# Substitutions in a minibinder against an antibiotic biosynthesis monooxygenase

The surface covered by the binder, on an antibiotic biosynthesis monooxygenase from Desulfovibrionales, ran from a helical stretch rich in charged residues to a partly hydrophobic strand and a neighbouring loop. The 81-residue binder lay against it through its fourth helix. All structures and binding effects described here were computed, not measured.

Target sequence: MIHVVAHVTLRPGTAPVFLREFRDLAVLVRQEPGCVDYFPARDVDMGLHFQPLDPDRVTVLEKWTSRRALESHLRSGHMRGFEDRIKDIVLDMKLTIVEEV

Starting binder sequence: MVMEYVELLQAGASPEEIIELAVEKIGDLEEVGKFLNEVGEEYKRVAKENGTEEEQLEAKKISYQVSFHFMRVEVDALFAQ

Here is the predicted structure of the unmutated complex.
């Protein structure tokens, strides 16, 4: 089981555009072989001093049955099409790809 | 050599052009990746020192696009079916 956390930093005020495009993408991604979870998330402010909150960040949470399923996803046409549509509003992306130990 | 590529980006070279030139010059993809990261950091630093807020956001966007398009090169090289 592969877990992915993608932290996407966006131009100020553009999260609604990103989320609209992401919603359409997610319909296709959830039909991919091996996709278990695929959804966008926002920060929840719990008042803890170590929370690095950012109103212009969207966190994408993913779960895949295998490394091969994730590799196929990263090469998919609909993923590449999505990336092209949002490229002008993205300022940074950090990927964490992990498995349970 | 980093500043030469920063100047190309400032002059409007595309992320794809920058990547193609770096691959031709350096060859090894691990070293290309390290070099392009340095270019992106320097491009953002110059914009922070000399640019408007919009120019700083543009520099972050372009630096991301260089990094992202290079990741596509890495994905195609590493994850061939």
């Amino acid at each position: 089981m592969i877990h992915v956390v993608a932290h996407v930093t966006l131009r100020p005020g553009t999260a609604p555009v990103f989320l609209r495009e992401f919603r359409d993408l997610a319909v296709l991604v959830r039909q991919e072989p091996g996709c278990v979870d695929y959804f966008p998330a926002r920060d929840v402010d719990m008042g803890l001093h170590f929370q690095p909150l950012d109103p212009d960040r969207v966190t994408v949470l993913e779960k895949w049955t295998s490394r091969r399923a994730l590799e196929s996803h990263l090469r998919s046409g609909h993923m590449r099409g999505f990336e092209d549509r949002i490229k002008d509003i993205v300022l940074d992306m950090k990927l964490t790809i992990v498995e349970e130990v | 050599m980093v500043m030469e590529y920063v100047e190309l980006l400032q002059a409007g070279a595309s992320p794809e052009e920058i990547i193609e030139l770096a691959v031709e010059k350096i060859g090894d993809l691990e070293e290309v990746g390290k070099f392009l990261n340095e270019v992106g950091e320097e491009y953002k630093r110059v914009a922070k020192e000399n640019g408007t807020e919009e120019e700083q956001l543009e520099a972050k966007k372009i630096s991301y696009q260089v990094s992202f398009h290079f990741m596509r090169v890495e994905v195609d090289a590493l994850f061939a079916q």

At one end of the interface, binder Glu54 and Leu57 met target Arg11 and Pro12. In the middle, binder Lys61 paired with target Asp88, and binder Tyr64 rested on the target segment from Val90 to Met93. Farther along, binder Arg72, Val75, Asp76 and Phe79 faced the helical stretch. Each design was made from, and compared with, the best design so far, termed the reference.

## E54L and K61A

Predicted affinity diminished sharply with E54L and K61A relative to the starting design, the initial reference. The substitutions removed the charges that had formed salt bridges with target Arg11 and Asp88. No reliable bound structure was obtained, and the two effects could not be separated.

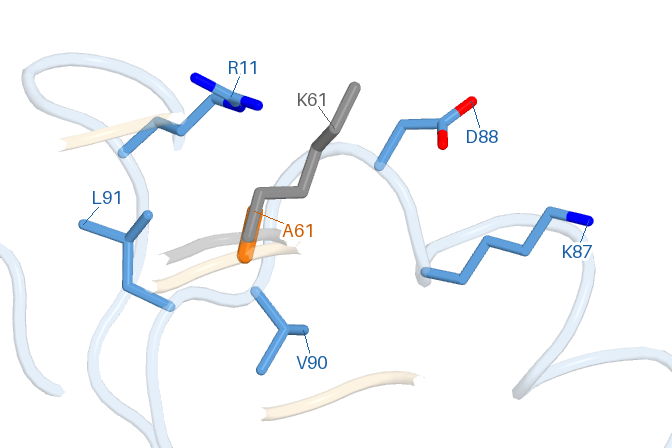
K61A near target Lys87, Asp88 and Val90, with the old side chain in gray, the new one in orange and target residues in blue. Throughout, dashed lines are the polar contacts of just the one model drawn; some don't hold up in repeat predictions, and the text doesn't count them.

## E58P and K61Q

After E58P and K61Q, computed affinity stood far below that of the reference. Binder Gln61 replaced the salt bridge to target Asp88 with a hydrogen bond to its backbone and touched target Leu91, while binder Glu54 lost its pairing with target Arg11. Binder Pro58 made no lasting contact. Proline lacks the amide hydrogen needed for helical bonding and may have distorted the helix, although it was not tested alone.

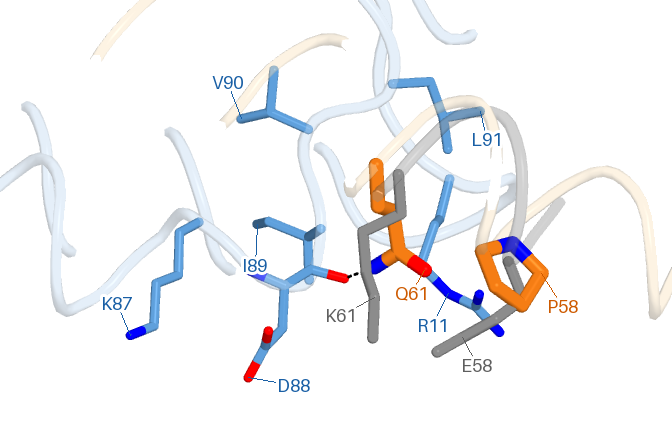
K61Q and E58P with target Arg11, Asp88 and Leu91.

## E54W, L57Y, Y64R and R72Y

The variant carrying E54W, L57Y, Y64R and R72Y was predicted to associate far less readily than the reference. It could not be placed on the target with confidence. Plausible costs included giving up the salt bridges to target Arg11, Glu83 and Asp84, and putting a charge where an aromatic ring had covered target Val90 to Met93.

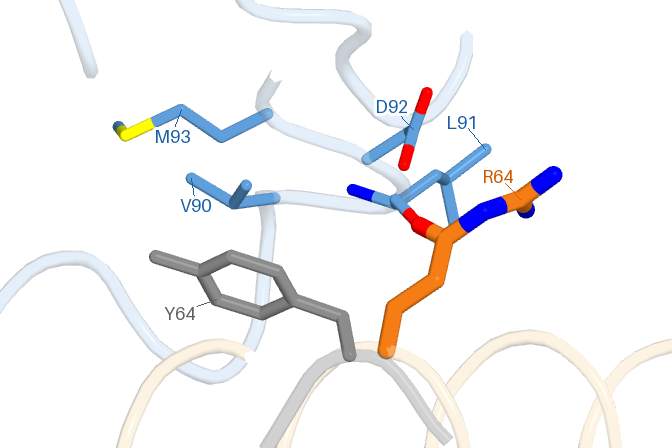
Y64R beside target Val90, Leu91, Asp92 and Met93.

## Y64F and R72N

Modelled engagement of the target intensified with Y64F and R72N, and this design became the reference. Binder Phe64 kept the contacts of the tyrosine. Binder Arg72 had formed salt bridges with target Glu83 and Asp84, but lay close to the like charge of target Arg80. The neutral Asn72 instead hydrogen-bonded to target Arg80 and Glu83. Relief of repulsion was a possible explanation, though the substitutions were made together.

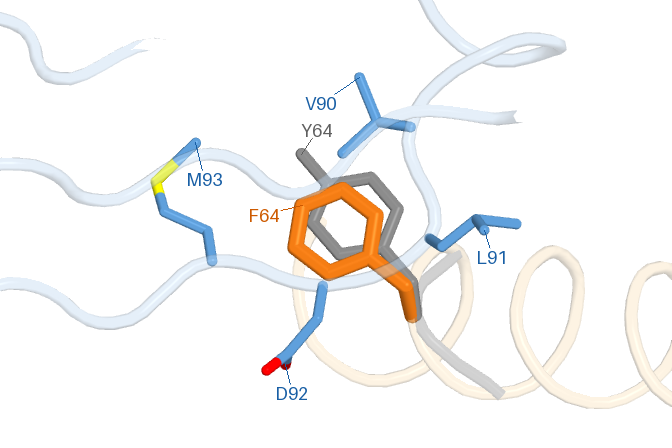
Y64F against the target segment from Val90 to Met93.

## E54K

Predicted binding after E54K was worse than that of the reference. Binder Glu54 had formed a salt bridge with target Arg11, whereas the lysine found no stable partner. Reversing the charge probably turned an attraction into a repulsion that the flexible side chain avoided.

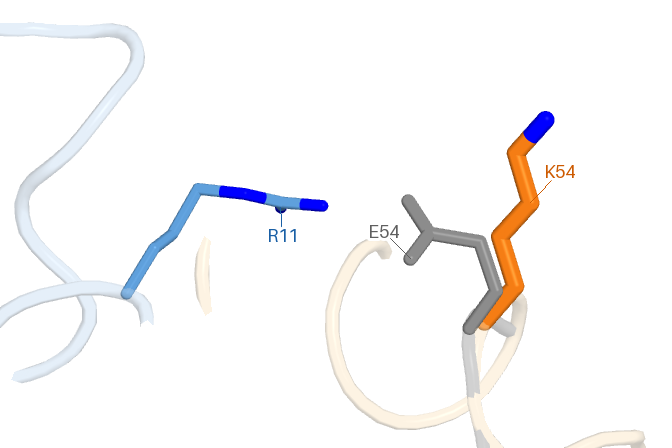
E54K and target Arg11.

## K61N

With K61N, predicted affinity improved over the reference, and the substitution was carried forward. Binder Asn61 gave up the salt bridge to target Asp88 but hydrogen-bonded to the backbone of target Lys87, Asp88 and Val90. A short amide appeared to suit this exposed backbone better than a long, mobile lysine. Nearby contacts also shifted: target Arg11 passed from binder Glu54 to Glu58, and target Leu91 from binder Phe64 to Leu57.

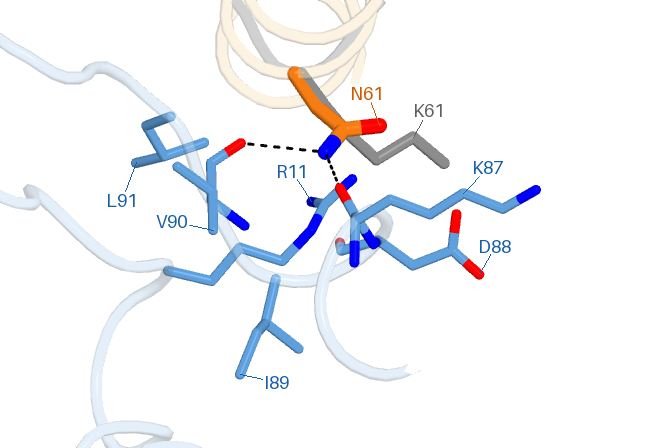
K61N among target Lys87, Asp88, Ile89 and Val90.

## L57W, N72W, V75Y and F79Q

Computed affinity after L57W, N72W, V75Y and F79Q fell far below that of the reference. Binder Trp57 kept the leucine's partners, and binder Tyr75 gained a hydrogen bond to target Glu71. Binder Trp72, however, lay against target Leu74, Arg75 and Arg80 without the asparagine's hydrogen bonds, and binder Gln79 only grazed the target. Added bulk may have been a poor exchange for polar complementarity, but no single substitution could be blamed.

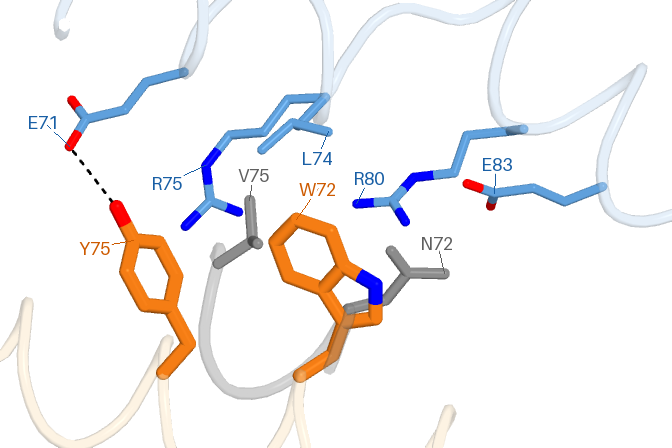
N72W and V75Y facing target Glu71, Leu74, Arg75, Arg80 and Glu83.

## D76Y

The D76Y variant was expected to associate less readily than the reference. Binder Asp76 had paired with target Arg80, and the tyrosine made no persistent contact in its place. This suggested that a negative charge was useful beside the target's arginines.

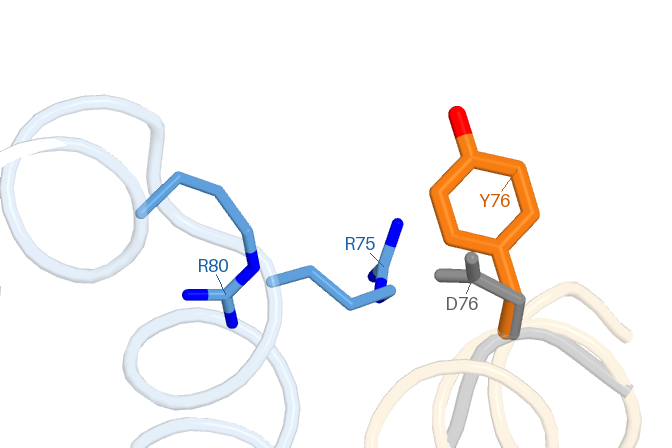
D76Y near target Arg75 and Arg80.

## M71I

Modelled engagement waned greatly with M71I. Binder Met71 had only brushed target Leu95, and the isoleucine held no contact with the target, a difference too small to explain the result. A β-branched side chain may have disturbed the helix or the binder's own packing.

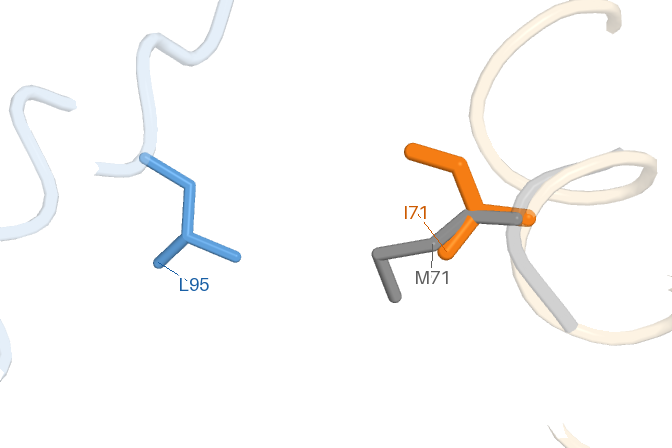
M71I and target Leu95.

## F64Y and F79A

Predicted binding after F64Y and F79A was on par with that of the reference, which was kept. Binder Tyr64 covered target Val90, Asp92 and Met93 as the phenylalanine had. Binder Ala79 touched target Arg75 rather than Glu71, so the large ring at this end of the helix seemed dispensable.

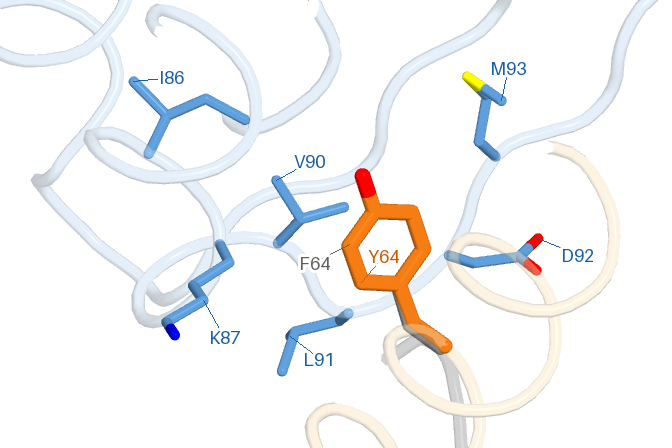
F64Y with target Val90, Asp92 and Met93.

## F64W and F79R

With F64W and F79R, predicted affinity diminished greatly versus the reference. Binder Trp64 retained the ring's contacts and also reached target Lys87. Binder Arg79 brought a positive charge close to target Arg75, and binder Leu57 lost contact with target Pro12. Charge repulsion, an oversized ring or both could have been responsible.

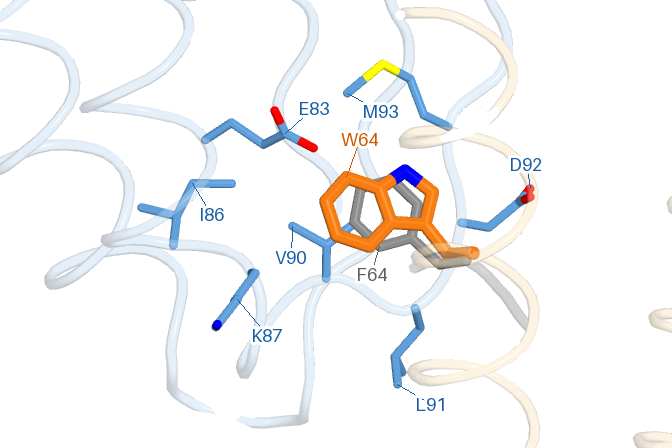
F64W beside target Lys87, Val90, Asp92 and Met93.

## F64Y

After F64Y alone, computed affinity stood level with that of the reference, and phenylalanine was retained. Both rings rested on target Val90, Asp92 and Met93, and the hydroxyl appeared to add nothing. This pointed indirectly to R72N as the source of the earlier gain with Y64F and R72N, although the background had since changed.

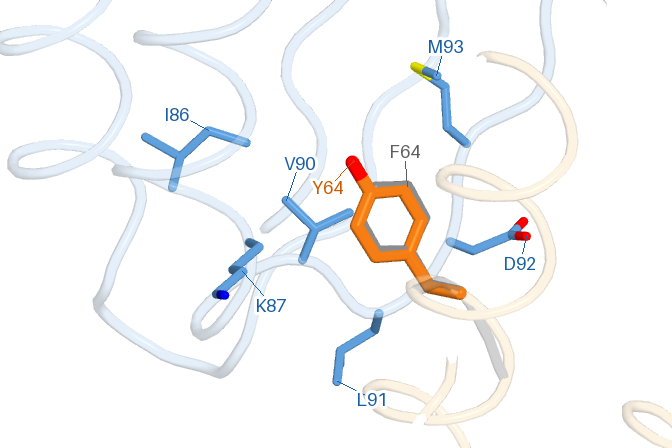
F64Y against the target segment from Val90 to Met93.

## K60L and D76W

The variant with K60L and D76W was predicted to associate less readily than the reference. Binder Leu60 still touched target Leu91, though binder Leu57 no longer did. Binder Trp76 leaned on target Arg75 but could not replace the salt bridge to target Arg80. The result resembled that of D76Y, although a contribution from K60L could not be excluded.

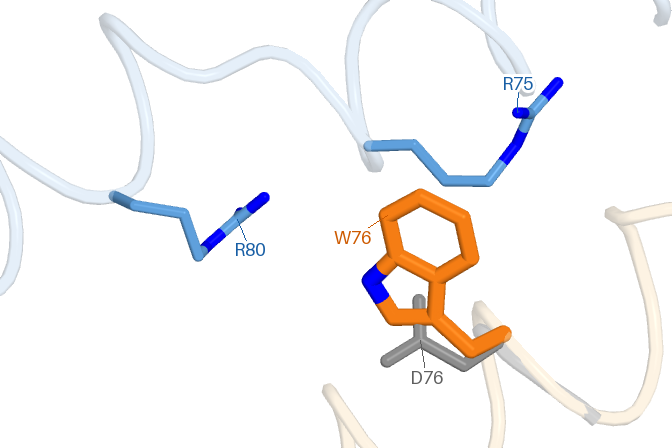
D76W near target Arg75 and Arg80.

## L57F, Q65E, N72D and D76Y

Modelled engagement waned sharply with L57F, Q65E, N72D and D76Y, and no dependable complex emerged. In the reference, binder Gln65 and Asn72 had hydrogen-bonded to target Asp88 and Glu83, respectively. Converting both amides to acids may have set like charges against each other, adding to the cost already seen for D76Y.

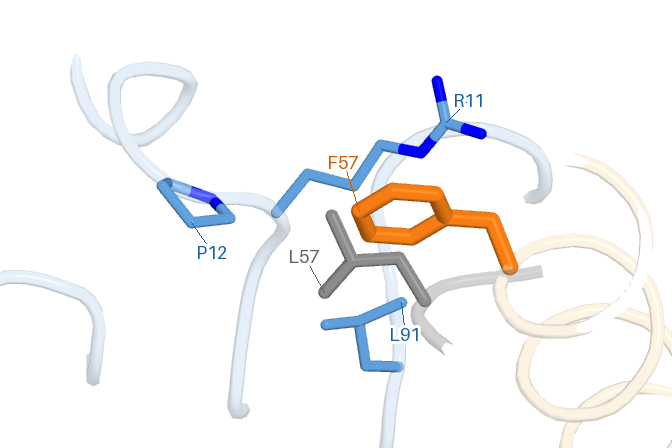
L57F with target Arg11, Pro12 and Leu91.

## L57I, F64M, V75A and D76A

Predicted binding after L57I, F64M, V75A and D76A was far worse than that of the reference. The bound arrangement was too uncertain for new contacts to be assigned. The binder had lost its aromatic ring at position 64, part of the side chain that met target Leu74 and Arg75, and the acid paired with target Arg80. These losses may have been cumulative.

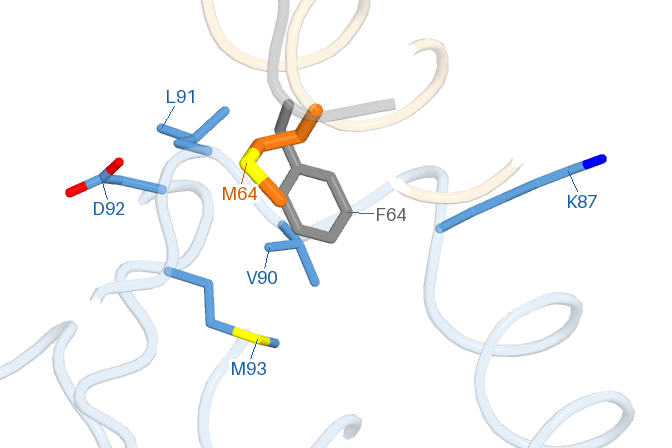
F64M beside target Val90, Asp92 and Met93.

## I19V, E58D, F68M and F79A

With I19V, E58D, F68M and F79A, predicted affinity improved, and all four passed into the new reference. Binder Asp58 preserved the salt bridge to target Arg11 with a shorter side chain. Binder Met68 stayed against target Glu83 and exchanged target Met93 for Lys87, perhaps because a flexible chain could follow the aliphatic parts of these charged residues. Binder Ala79 touched target Arg75, while binder position 19, in the second helix, remained outside the interface. The gain could not be assigned to any one substitution.

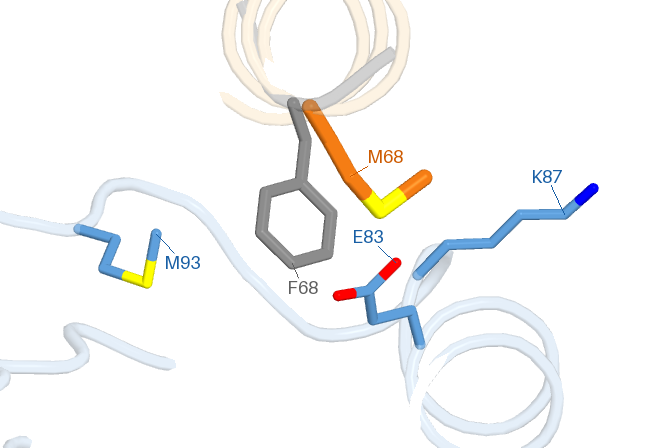
F68M among target Glu83, Lys87 and Met93.

## F64Y in the Met68 background

Computed affinity after F64Y again stood level with that of the reference, so the substitution was not adopted. Binder Tyr64 kept target Val90 and Met93 as partners but lost target Asp92, apparently at little cost.

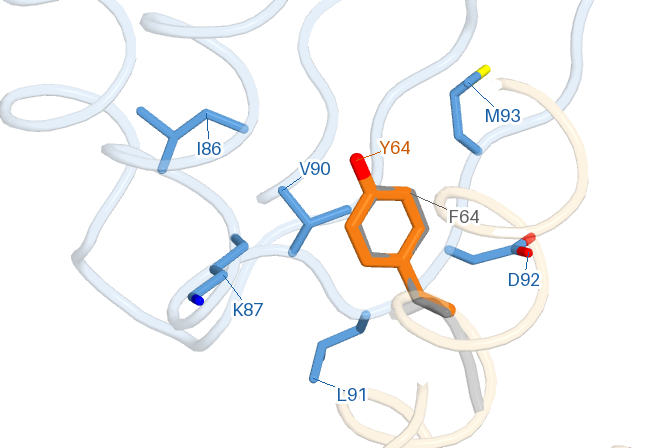
F64Y near target Val90, Asp92 and Met93.

## The preferred design and the requirements of the target

The best design overall carried I19V, E58D, K61N, Y64F, F68M, R72N and F79A. It was predicted to bind far better than the starting design, and its interface was modelled with confidence.

Final binder sequence: MVMEYVELLQAGASPEEIVELAVEKIGDLEEVGKFLNEVGEEYKRVAKENGTEEEQLDAKNISFQVSMHFMNVEVDALAAQ

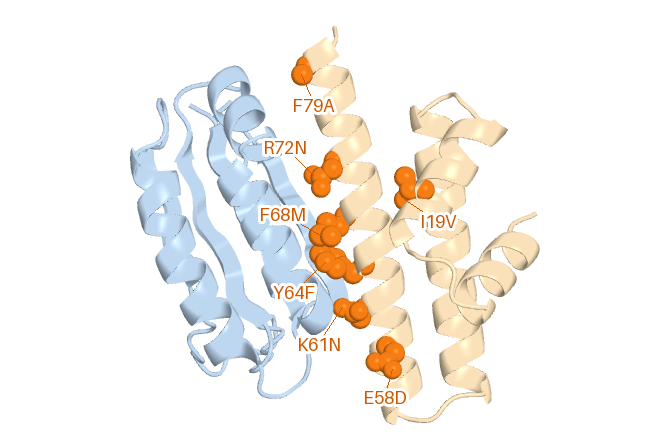
The whole final complex, with the target in pale blue, the binder in pale orange and side chains that differ from the start as orange spheres.

The predictions favored an intact helix with a compact amide and an aromatic ring at the centre of the interface. Asparagine at binder position 61, bonding to the backbone of target Lys87, Asp88 and Val90, had the most direct support. At binder position 64, phenylalanine and tyrosine served equally over target Val90 and Met93. Along the target's helical stretch, the favored binder offered neutral Asn72 to target Arg80 and Glu83, and acidic Asp76 to target Arg80. Acids at binder positions 54 and 58 complemented target Arg11. Binder Leu57, Met68 and Val75 supplied nonpolar packing, though none was varied alone, and alanine sufficed at position 79.

The predictions disfavored lysine at binder position 54, aromatic replacements for binder Asp76, and isoleucine in place of binder Met71. Less directly, designs with several substitutions argued against proline within the helix, positive charge beside target Arg75 or Arg80, acids facing target Glu83 and Asp88, and the wholesale exchange of interface side chains for larger rings.